Antibody Fv variants against a TIGR02293 family antitoxin

The target, the antitoxin component of a toxin-antitoxin system: MVALTGTGLVPKRRGKLVLKEQSSDILLGGRARFDDRISIYRLTEEGIPLTAIIKFVSSVPMLKDEQVLAKIIGLSERTLHRRLKTPDEPLNPEQSARAVRFAQVLAKAEDIFGSSEEAQEWMAKPAMGLDGHKPVDLLTNPIGFELVDEFLTRLEYGVYQ

The starting Fv, VH and VL: VH: QVQLVQSGAEVKKPGASVKVSCKASGYTFTSYSINWMRQAPGQGLEWMGWIIAKSGITKYADKFQGRVTFTLDTSISTAYMELSRLRSDDTAVYYCARTNYDNSPLDYWGQGTLVTVSS VL: DVVMTQSPLSLPVTLGQPASISCRSSQSLTLLDKVSFLHWYLQKPGQSPQLLIYKGSNRFSGVPDRFSGSGSGTDFTLKISRVEAEDVGVYYCMQGLHDPYTFGQGTKLEIK

Modelled complex:
């Protein structure tokens, strides 16, 4: 379990991690940046190929759980298995946007906690500061995304000020 | 038709640098990545890294980190590989090759550039 | 680094007969039990490599259907159902999942 007051929640002193840019480059294919909203819109409208998400999994061990992966991108497990037969075909805009949202939150958490391992552990465990919800479970909903993003902002602000 | 055309053969002395060009045609250059490989005479293939043409983001194999630099000139659809502090065991044919989103299947290759390092 | 081991390293074949090349990796190349980041290339004499098979079993555009790829995890096979003279060259497997990307040693196919 990872919570705000747990030992795994103390942010590292490092600023950004090189891993953040490398992870997002796998998923975004160098065609978009998180700080360029129009580029994200264009990418998600074109659709992200499932193969890009599958390869991203190699850098994000929590996504090797097919239940978690299916939930993040908005597919049933059966649909995910069917789509694995055509991995080069793009996901639809909603599914692509879900993948980007997850990657964006993960990158922010990696920056705050100083490692991908700690960020993923935090995302997968109930968080007291999020009313006992797992951060990953909130990301299926735009309001849930805002809650997680705001929580990470408050955590970062409290540590560095 | 997709085509990658590389610069000509080079002869260098140890300690020098070499810069190999790879000019792309027949596709939208910024939609793909360029990988660099080398092949010593009579030997197998060795991956050196990639560059994403749209962003300029690079990945270098650890073996070459600090000695190799990938660059781009997107206005002429050209990628460059520069290898510094050359040694005799850097003698090889250097290849560029294109890949899509996942940066691993190398679908079209340049013709290769022989770099010979000798004193 | 992930070690890619090909066998055989030398493969003399009679025209019209089948050929088979094995590639084993020191780590799994398959994600979700379905998608393998294993690719096959042919380097004909005096030429640069060309893609034959990508992601384990998918033929690249223009590759004859006598070429097929199979396998998963750590064991992969390239098969040629009937070898033709134009198939002469060195075959390489490559993994594109683990950093750094690595190639097998090559298998030289020759007509005997």
């Amino acid at each position: 379990m990872v919570a705000l007051t747990g030992t795994g929640l103390v942010p590292k002193r490092r600023g950004k991690l090189v891993l953040k840019e490398q992870s997002s480059d796998i998923l975004l294919g160098g065609r978009a940046r998180f700080d360029d909203r129009i580029s994200i819109y264009r990418l998600t409208e074109e659709g992200i190929p499932l193969t890009a998400i599958i390869k991203f999994v190699s850098s994000v061990p929590m996504l090797k759980d097919e239940q978690v992966l299916a939930k993040i991108i908005g597919l049933s497990e059966r649909t995910l298995h069917r789509r694995l037969k055509t991995p080069d075909e793009p996901l639809n805009p909603e599914q692509s946007a879900r993948a980007v949202r997850f990657a964006q939150v993960l990158a922010k958490a990696e920056d705050i906690f100083g490692s991908s391992e700690e960020a993923q552990e935090w995302m997968a465990k109930p968080a007291m500061g999020l009313d006992g919800h797992k951060p990953v479970d909130l990301l299926t909903n735009p309001i849930g995304f805002e809650l997680v993003d705001e929580f990470l902002t408050r955590l970062e602000y409290g540590v560095y000020q | 038709q997709v085509q990658l055309v590389q610069s000509g053969a080079e002869v260098k002395k140890p300690g020098a640098s070499v810069k190999v060009s790879c000019k792309a045609s027949g596709y939208t250059f910024t939609s793909y990545s360029i990988n660099w490989m080398r092949q010593a005479p009579g030997q197998g293939l060795e991956w050196m890294g990639w560059i994403i043409a749209k962003s300029g983001i690079t990945k270098y194999a650890d073996k070459f980190q600090g000695r190799v630099t990938f660059t781009l000139d997107t206005s002429i659809s050209t990628a460059y590989m520069e290898l510094s502090r050359l040694r005799s065991d850097d003698t090889a044919v250097y290849y560029c090759a294109r890949t899509n989103y996942d940066n691993s299947p190398l679908d079209y290759w340049g013709q290769g550039t022989l770099v010979t390092v000798s004193s | 680094d992930v070690v890619m081991t090909q066998s055989p390293l030398s493969l003399p074949v009679t025209l019209g007969q089948p050929a088979s090349i094995s590639c084993r990796s020191s780590q799994s190349l398959t994600l979700l039990d379905k998608v393998s980041f294993l690719h096959w290339y042919l380097q004909k004499p005096g030429q640069s490599p060309q893609l034959l098979i990508y992601k384990g079993s998918n033929r690249f555009s223009g590759v004859p259907d006598r070429f097929s790829g199979s396998g998963s995890g750590t064991d992969f096979t390239l098969k040629i159902s009937r070898v033709e003279a134009e198939d002469v060259g060195v075959y390489y497997c490559m993994q594109g999942l683990h950093d750094p990307y690595t190639f097998g040693q090559g298998t030289k196919l020759e007509i005997k």

The site has two neighbouring parts. VH faces the target loop around G29, G30 and R31, with VH Y101 reaching across to L43, P49 and A52. VL covers the helical surface at target T51, I54, K55 and S58, and extends to L84, P87 and D88. Binder residues carry a VH or VL label, and numbering is sequential along each chain rather than by an antibody scheme. All structures and binding effects described here are computed, and none is measured.

Trial 1, VL F37E, is predicted to be damaging relative to the start. This CDR-L1 phenylalanine lies against target I54 and K55, and with glutamate the complex cannot be placed reliably. An acid beside a lysine looks attractive, but it probably cannot replace a ring covering nonpolar atoms.

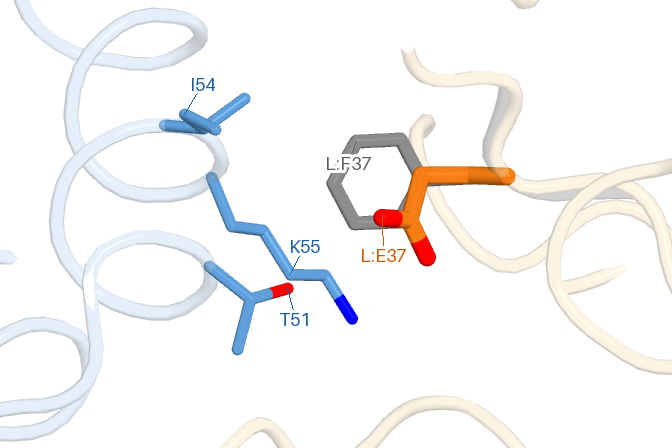
VL F37E near target T51, I54 and K55, with the variant laid onto the earlier pose, the old side chain gray, the new one orange and target residues blue. Only one of the repeated predictions is pictured each time, with dashes for its possible hydrogen bonds; a bond that most other predictions lack is treated as absent in the text.

In trial 2, VH I52D outperforms the start in silico. The CDR-H2 isoleucine touches only target G30, whereas aspartate also meets R31 and forms a salt bridge with it. VH W50, S55 and I57 gain contacts with G30, while VH K54 loses its own and VL K55 loses a hydrogen bond to target T51. A small polar residue seems to let CDR-H2 settle around the target loop. This becomes the running best.

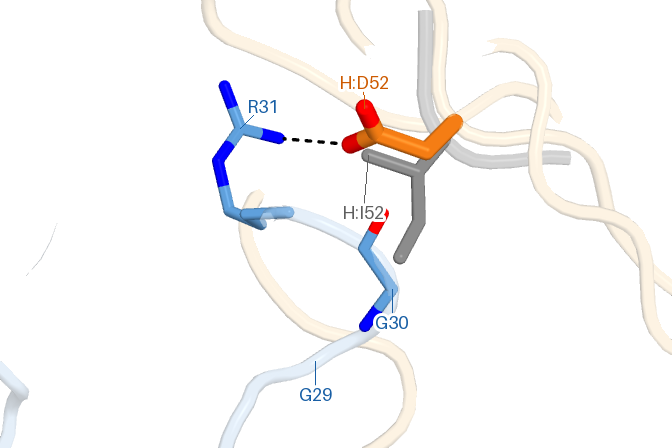
VH I52D beside target G29, G30 and R31, with the old binder laid onto the new pose.

Trial 3 makes VL F37N, which underperforms the running best in silico by a wide margin. No dependable arrangement emerges. Asparagine is neutral, so lost packing against target I54 and K55 is a likelier common cause at this position than charge.

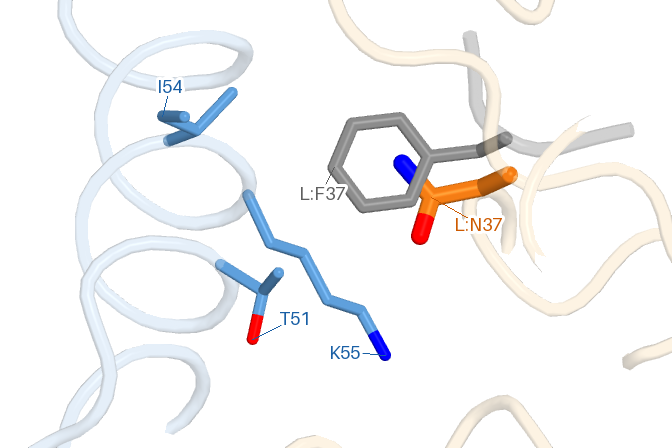
VL F37N with target T51, I54 and K55.

VH Y32V, in trial 4, is predicted to be very harmful. The CDR-H1 tyrosine only grazes target R31, yet the valine variant has no trustworthy docking. That slight contact does not explain so large an effect.

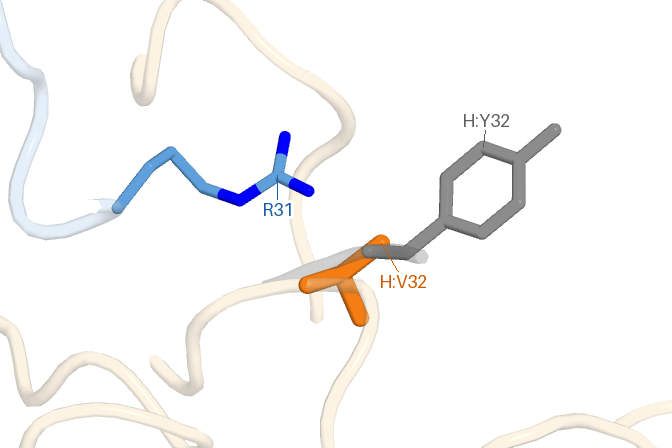
VH Y32V beside target R31.

Trial 5, VH Y101A, is predicted to be severely damaging. This CDR-H3 tyrosine spans target L28, G29, R31, L43, P49 and A52, linking the loop to the helical surface. With alanine the binding mode is unresolved, presumably because a methyl group leaves most of that space empty.

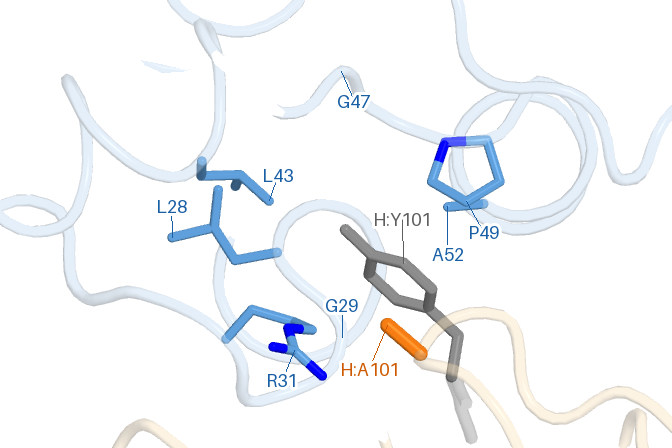
VH Y101A among target L28, G29, R31, L43, P49 and A52.

In trial 6, VL Y101D underperforms badly in silico. This tyrosine, in CDR-L3, hydrogen-bonds to target K55, and the variant cannot be positioned with confidence. Aspartate could pair with lysine in principle, but it may be too short to reach.

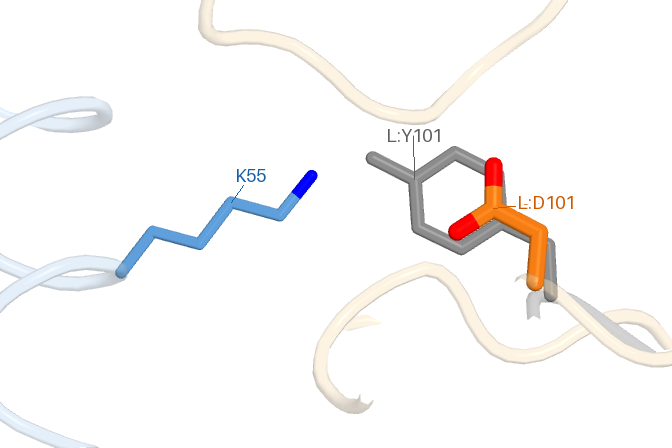
VL Y101D beside target K55.

Trial 7 introduces VH S33Y and is predicted to be strongly harmful. The CDR-H1 serine lightly brushes target G29 and R31, and tyrosine leaves the complex ill defined. There is probably too little room for a ring so near the target loop.

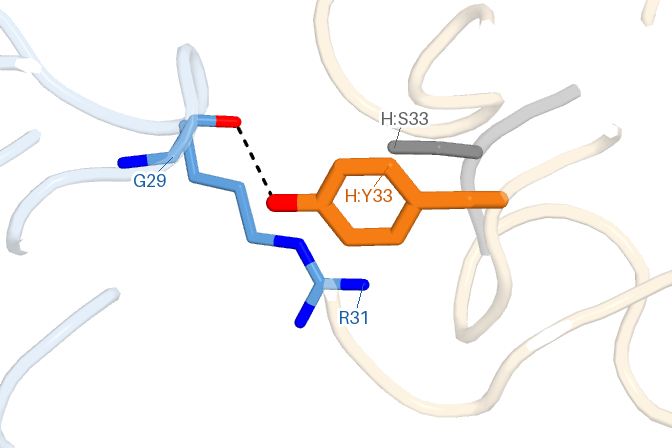
VH S33Y with target G29 and R31.

VH D52N, trial 8, is predicted to be tolerated, ranking about level with the running best. Asparagine still rests on target G30 and R31 but gives up the salt bridge. Elsewhere, VH K59 pairs with target E21 and VH D102 touches T51. Either shape and polarity matter more here than charge, or those new contacts compensate. The running best keeps aspartate.

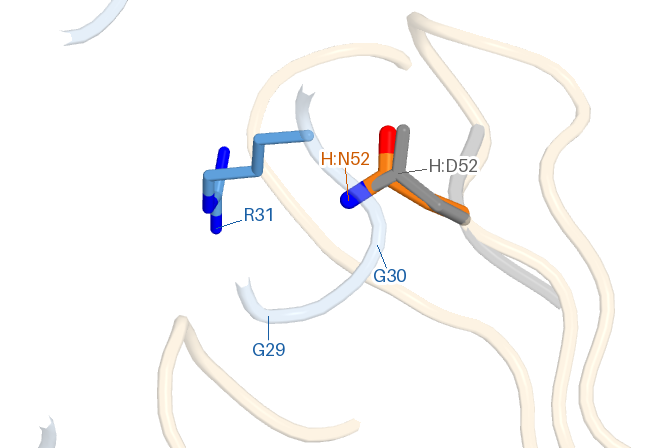
VH D52N against target G29, G30 and R31.

Trial 9, VL F37I, is predicted to be highly damaging. No reliable complex replaces the one with phenylalanine on target I54 and K55. Hydrophobicity alone appears insufficient, and the reach and flat face of the ring may be what counts.

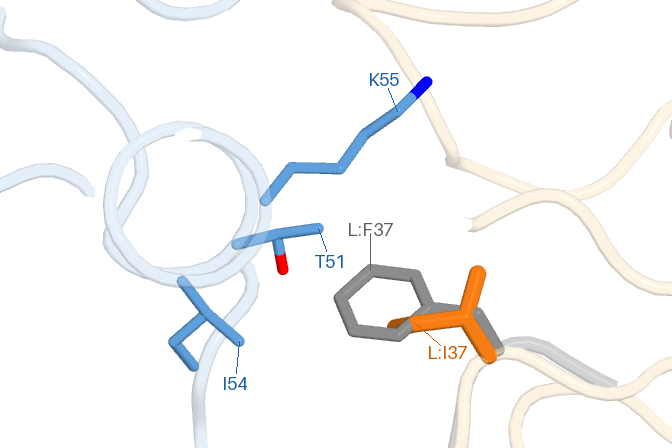
VL F37I near target T51, I54 and K55.

With VL L32V in trial 10, the design underperforms sharply in silico. The CDR-L1 leucine contacts target L84, and the valine variant's placement is uncertain. The shorter side chain may fail to reach, or its branching next to the backbone may disturb the loop.

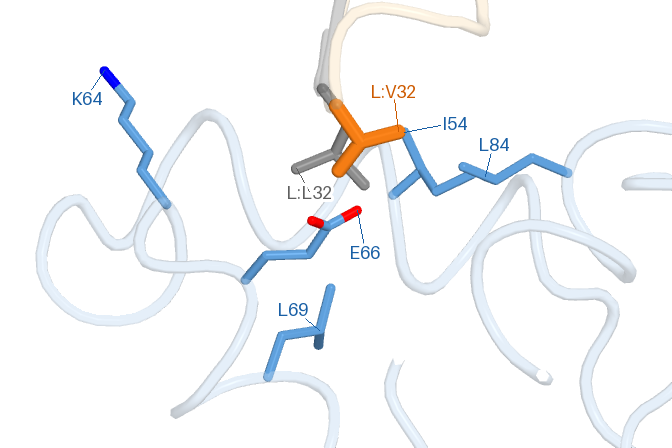
VL L32V among target I54, K64, E66, L69 and L84.

Trial 11, VH D52K, is predicted to be very harmful. It removes the aspartate that pairs with target R31, and no convincing docking results. Since neutral asparagine is tolerated, the likely trouble is a long, positively charged side chain next to the arginine.

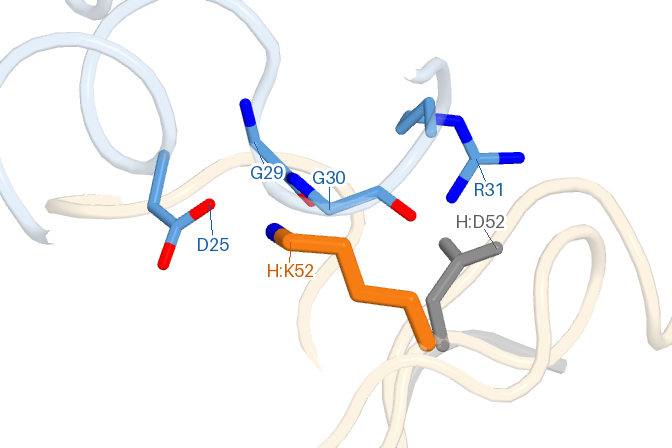
VH D52K near target D25, G29, G30 and R31, with the variant laid onto the earlier pose.

In trial 12, VH N103E underperforms in silico. The CDR-H3 asparagine hydrogen-bonds to the backbone of target T51 and lies against T51 and K55. Glutamate bonds to T51 and the A52 backbone but leaves K55, and VL F37 comes off target I54. The new polar contacts apparently do not repay the lost packing.

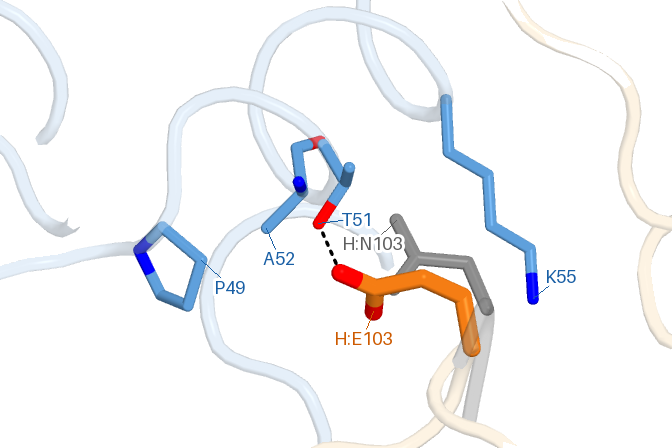
VH N103E with target P49, T51, A52 and K55.

Trial 13, VH N103M, is predicted to be damaging. The variant's geometry is too uncertain to read, but a methionine side chain cannot donate asparagine's hydrogen bond to the target T51 backbone. Both replacements suggest that a compact amide suits this position better than a longer chain.

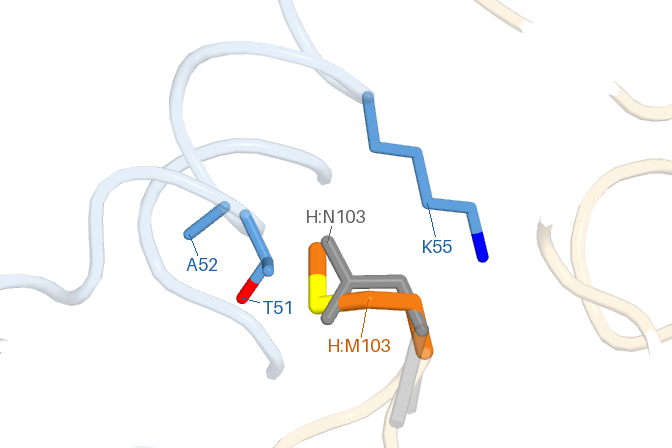
VH N103M near target T51, A52 and K55.

VH D102G, in trial 14, is predicted to be advantageous. The CDR-H3 aspartate makes a salt bridge and a backbone hydrogen bond with target K55, while the glycine backbone bonds to T51 instead. VH N103 gains a hydrogen bond to target D88, VH W50 reaches G29, and VH K54 replaces VH D52 in packing against R31. Glycine may allow a better loop fit, worth more than the ion pair. The edit joins VH I52D in the running best.

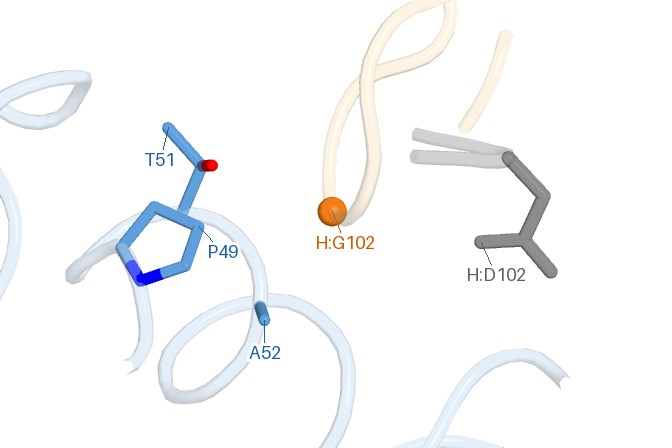
VH D102G near target P49, T51 and A52, with the old binder laid onto the new pose.

Trial 15 makes VH I57D, predicted to be severely harmful. The CDR-H2 isoleucine sits against target G30 and R33. Aspartate keeps only G30, forming no salt bridge with R33, and VH W50 loses both G29 and G30. The nonpolar side chain probably helps seat the tryptophan as well as touching the target itself.

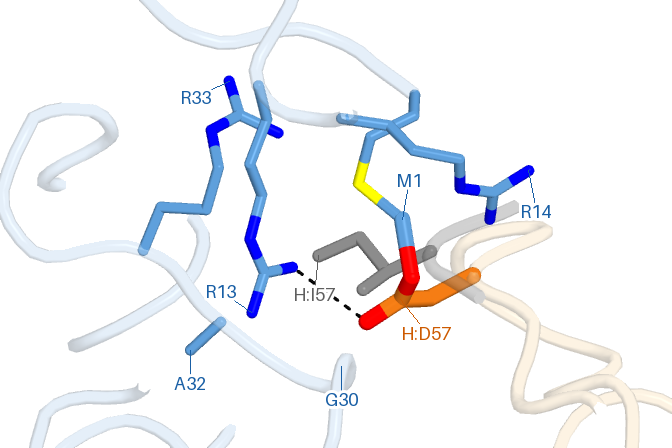
VH I57D with target residues including G30, A32 and R33.

In trial 16, VL L31V outperforms the running best in silico by a wide margin. The CDR-L1 leucine contacts target I54 and S58, whereas valine contacts I54 and V57. VL L32 also reaches V57, VL K55 regains its bond to target T51, and VH D52 again lies against R31, although the VH T30 backbone loses a bond to that arginine. The shorter side chain plausibly lets CDR-L1 sit closer to the helix. The edit is kept.

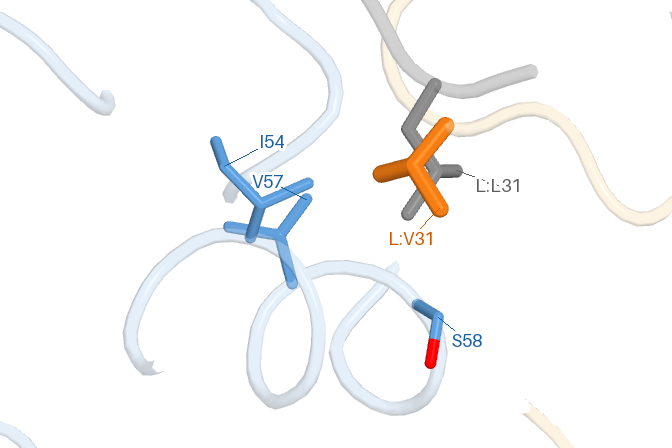
VL L31V against target I54, V57 and S58.

The best design overall, VH I52D + VH D102G + VL L31V, far outperforms the start in silico and has a confidently predicted interface: VH: QVQLVQSGAEVKKPGASVKVSCKASGYTFTSYSINWMRQAPGQGLEWMGWIDAKSGITKYADKFQGRVTFTLDTSISTAYMELSRLRSDDTAVYYCARTNYGNSPLDYWGQGTLVTVSS VL: DVVMTQSPLSLPVTLGQPASISCRSSQSLTVLDKVSFLHWYLQKPGQSPQLLIYKGSNRFSGVPDRFSGSGSGTDFTLKISRVEAEDVGVYYCMQGLHDPYTFGQGTKLEIK

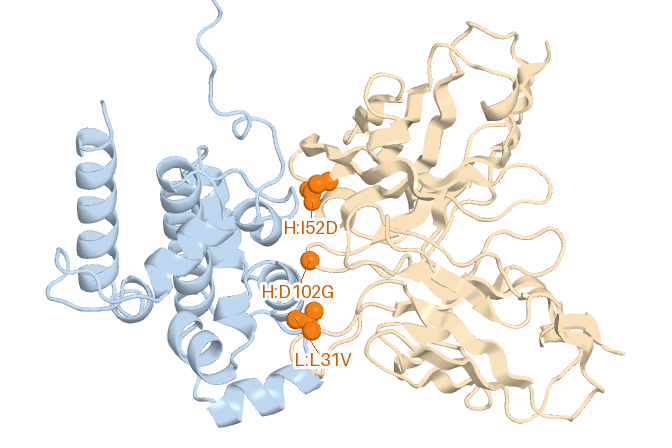
The whole final complex, with the target pale blue, the binder pale orange and side chains that differ from the start as orange spheres.

The predictions favor a binder that holds both the target's G29 to R31 loop and its helical face from T51 to S58. Aromatic residues appear to carry much of the load: VH Y101 between the two patches, VL F37 over target I54 and K55, and VL Y101 hydrogen-bonded to that lysine. Against the loop, they favor aspartate or asparagine at VH 52, isoleucine at VH 57 and a small residue at VH 33, with VH Y32 retained for reasons the contacts leave unclear. Along the helix, they favor glycine at VH 102, asparagine at VH 103, and valine at VL 31 beside the longer leucine at VL 32.

They disfavor replacing those aromatics, adding bulk at VH 33, lengthening VH 103 or putting lysine at VH 52. They also argue against swapping a well-placed side chain for an acid merely because a target lysine or arginine is nearby, since on this surface fit seems to count for more than matching charges.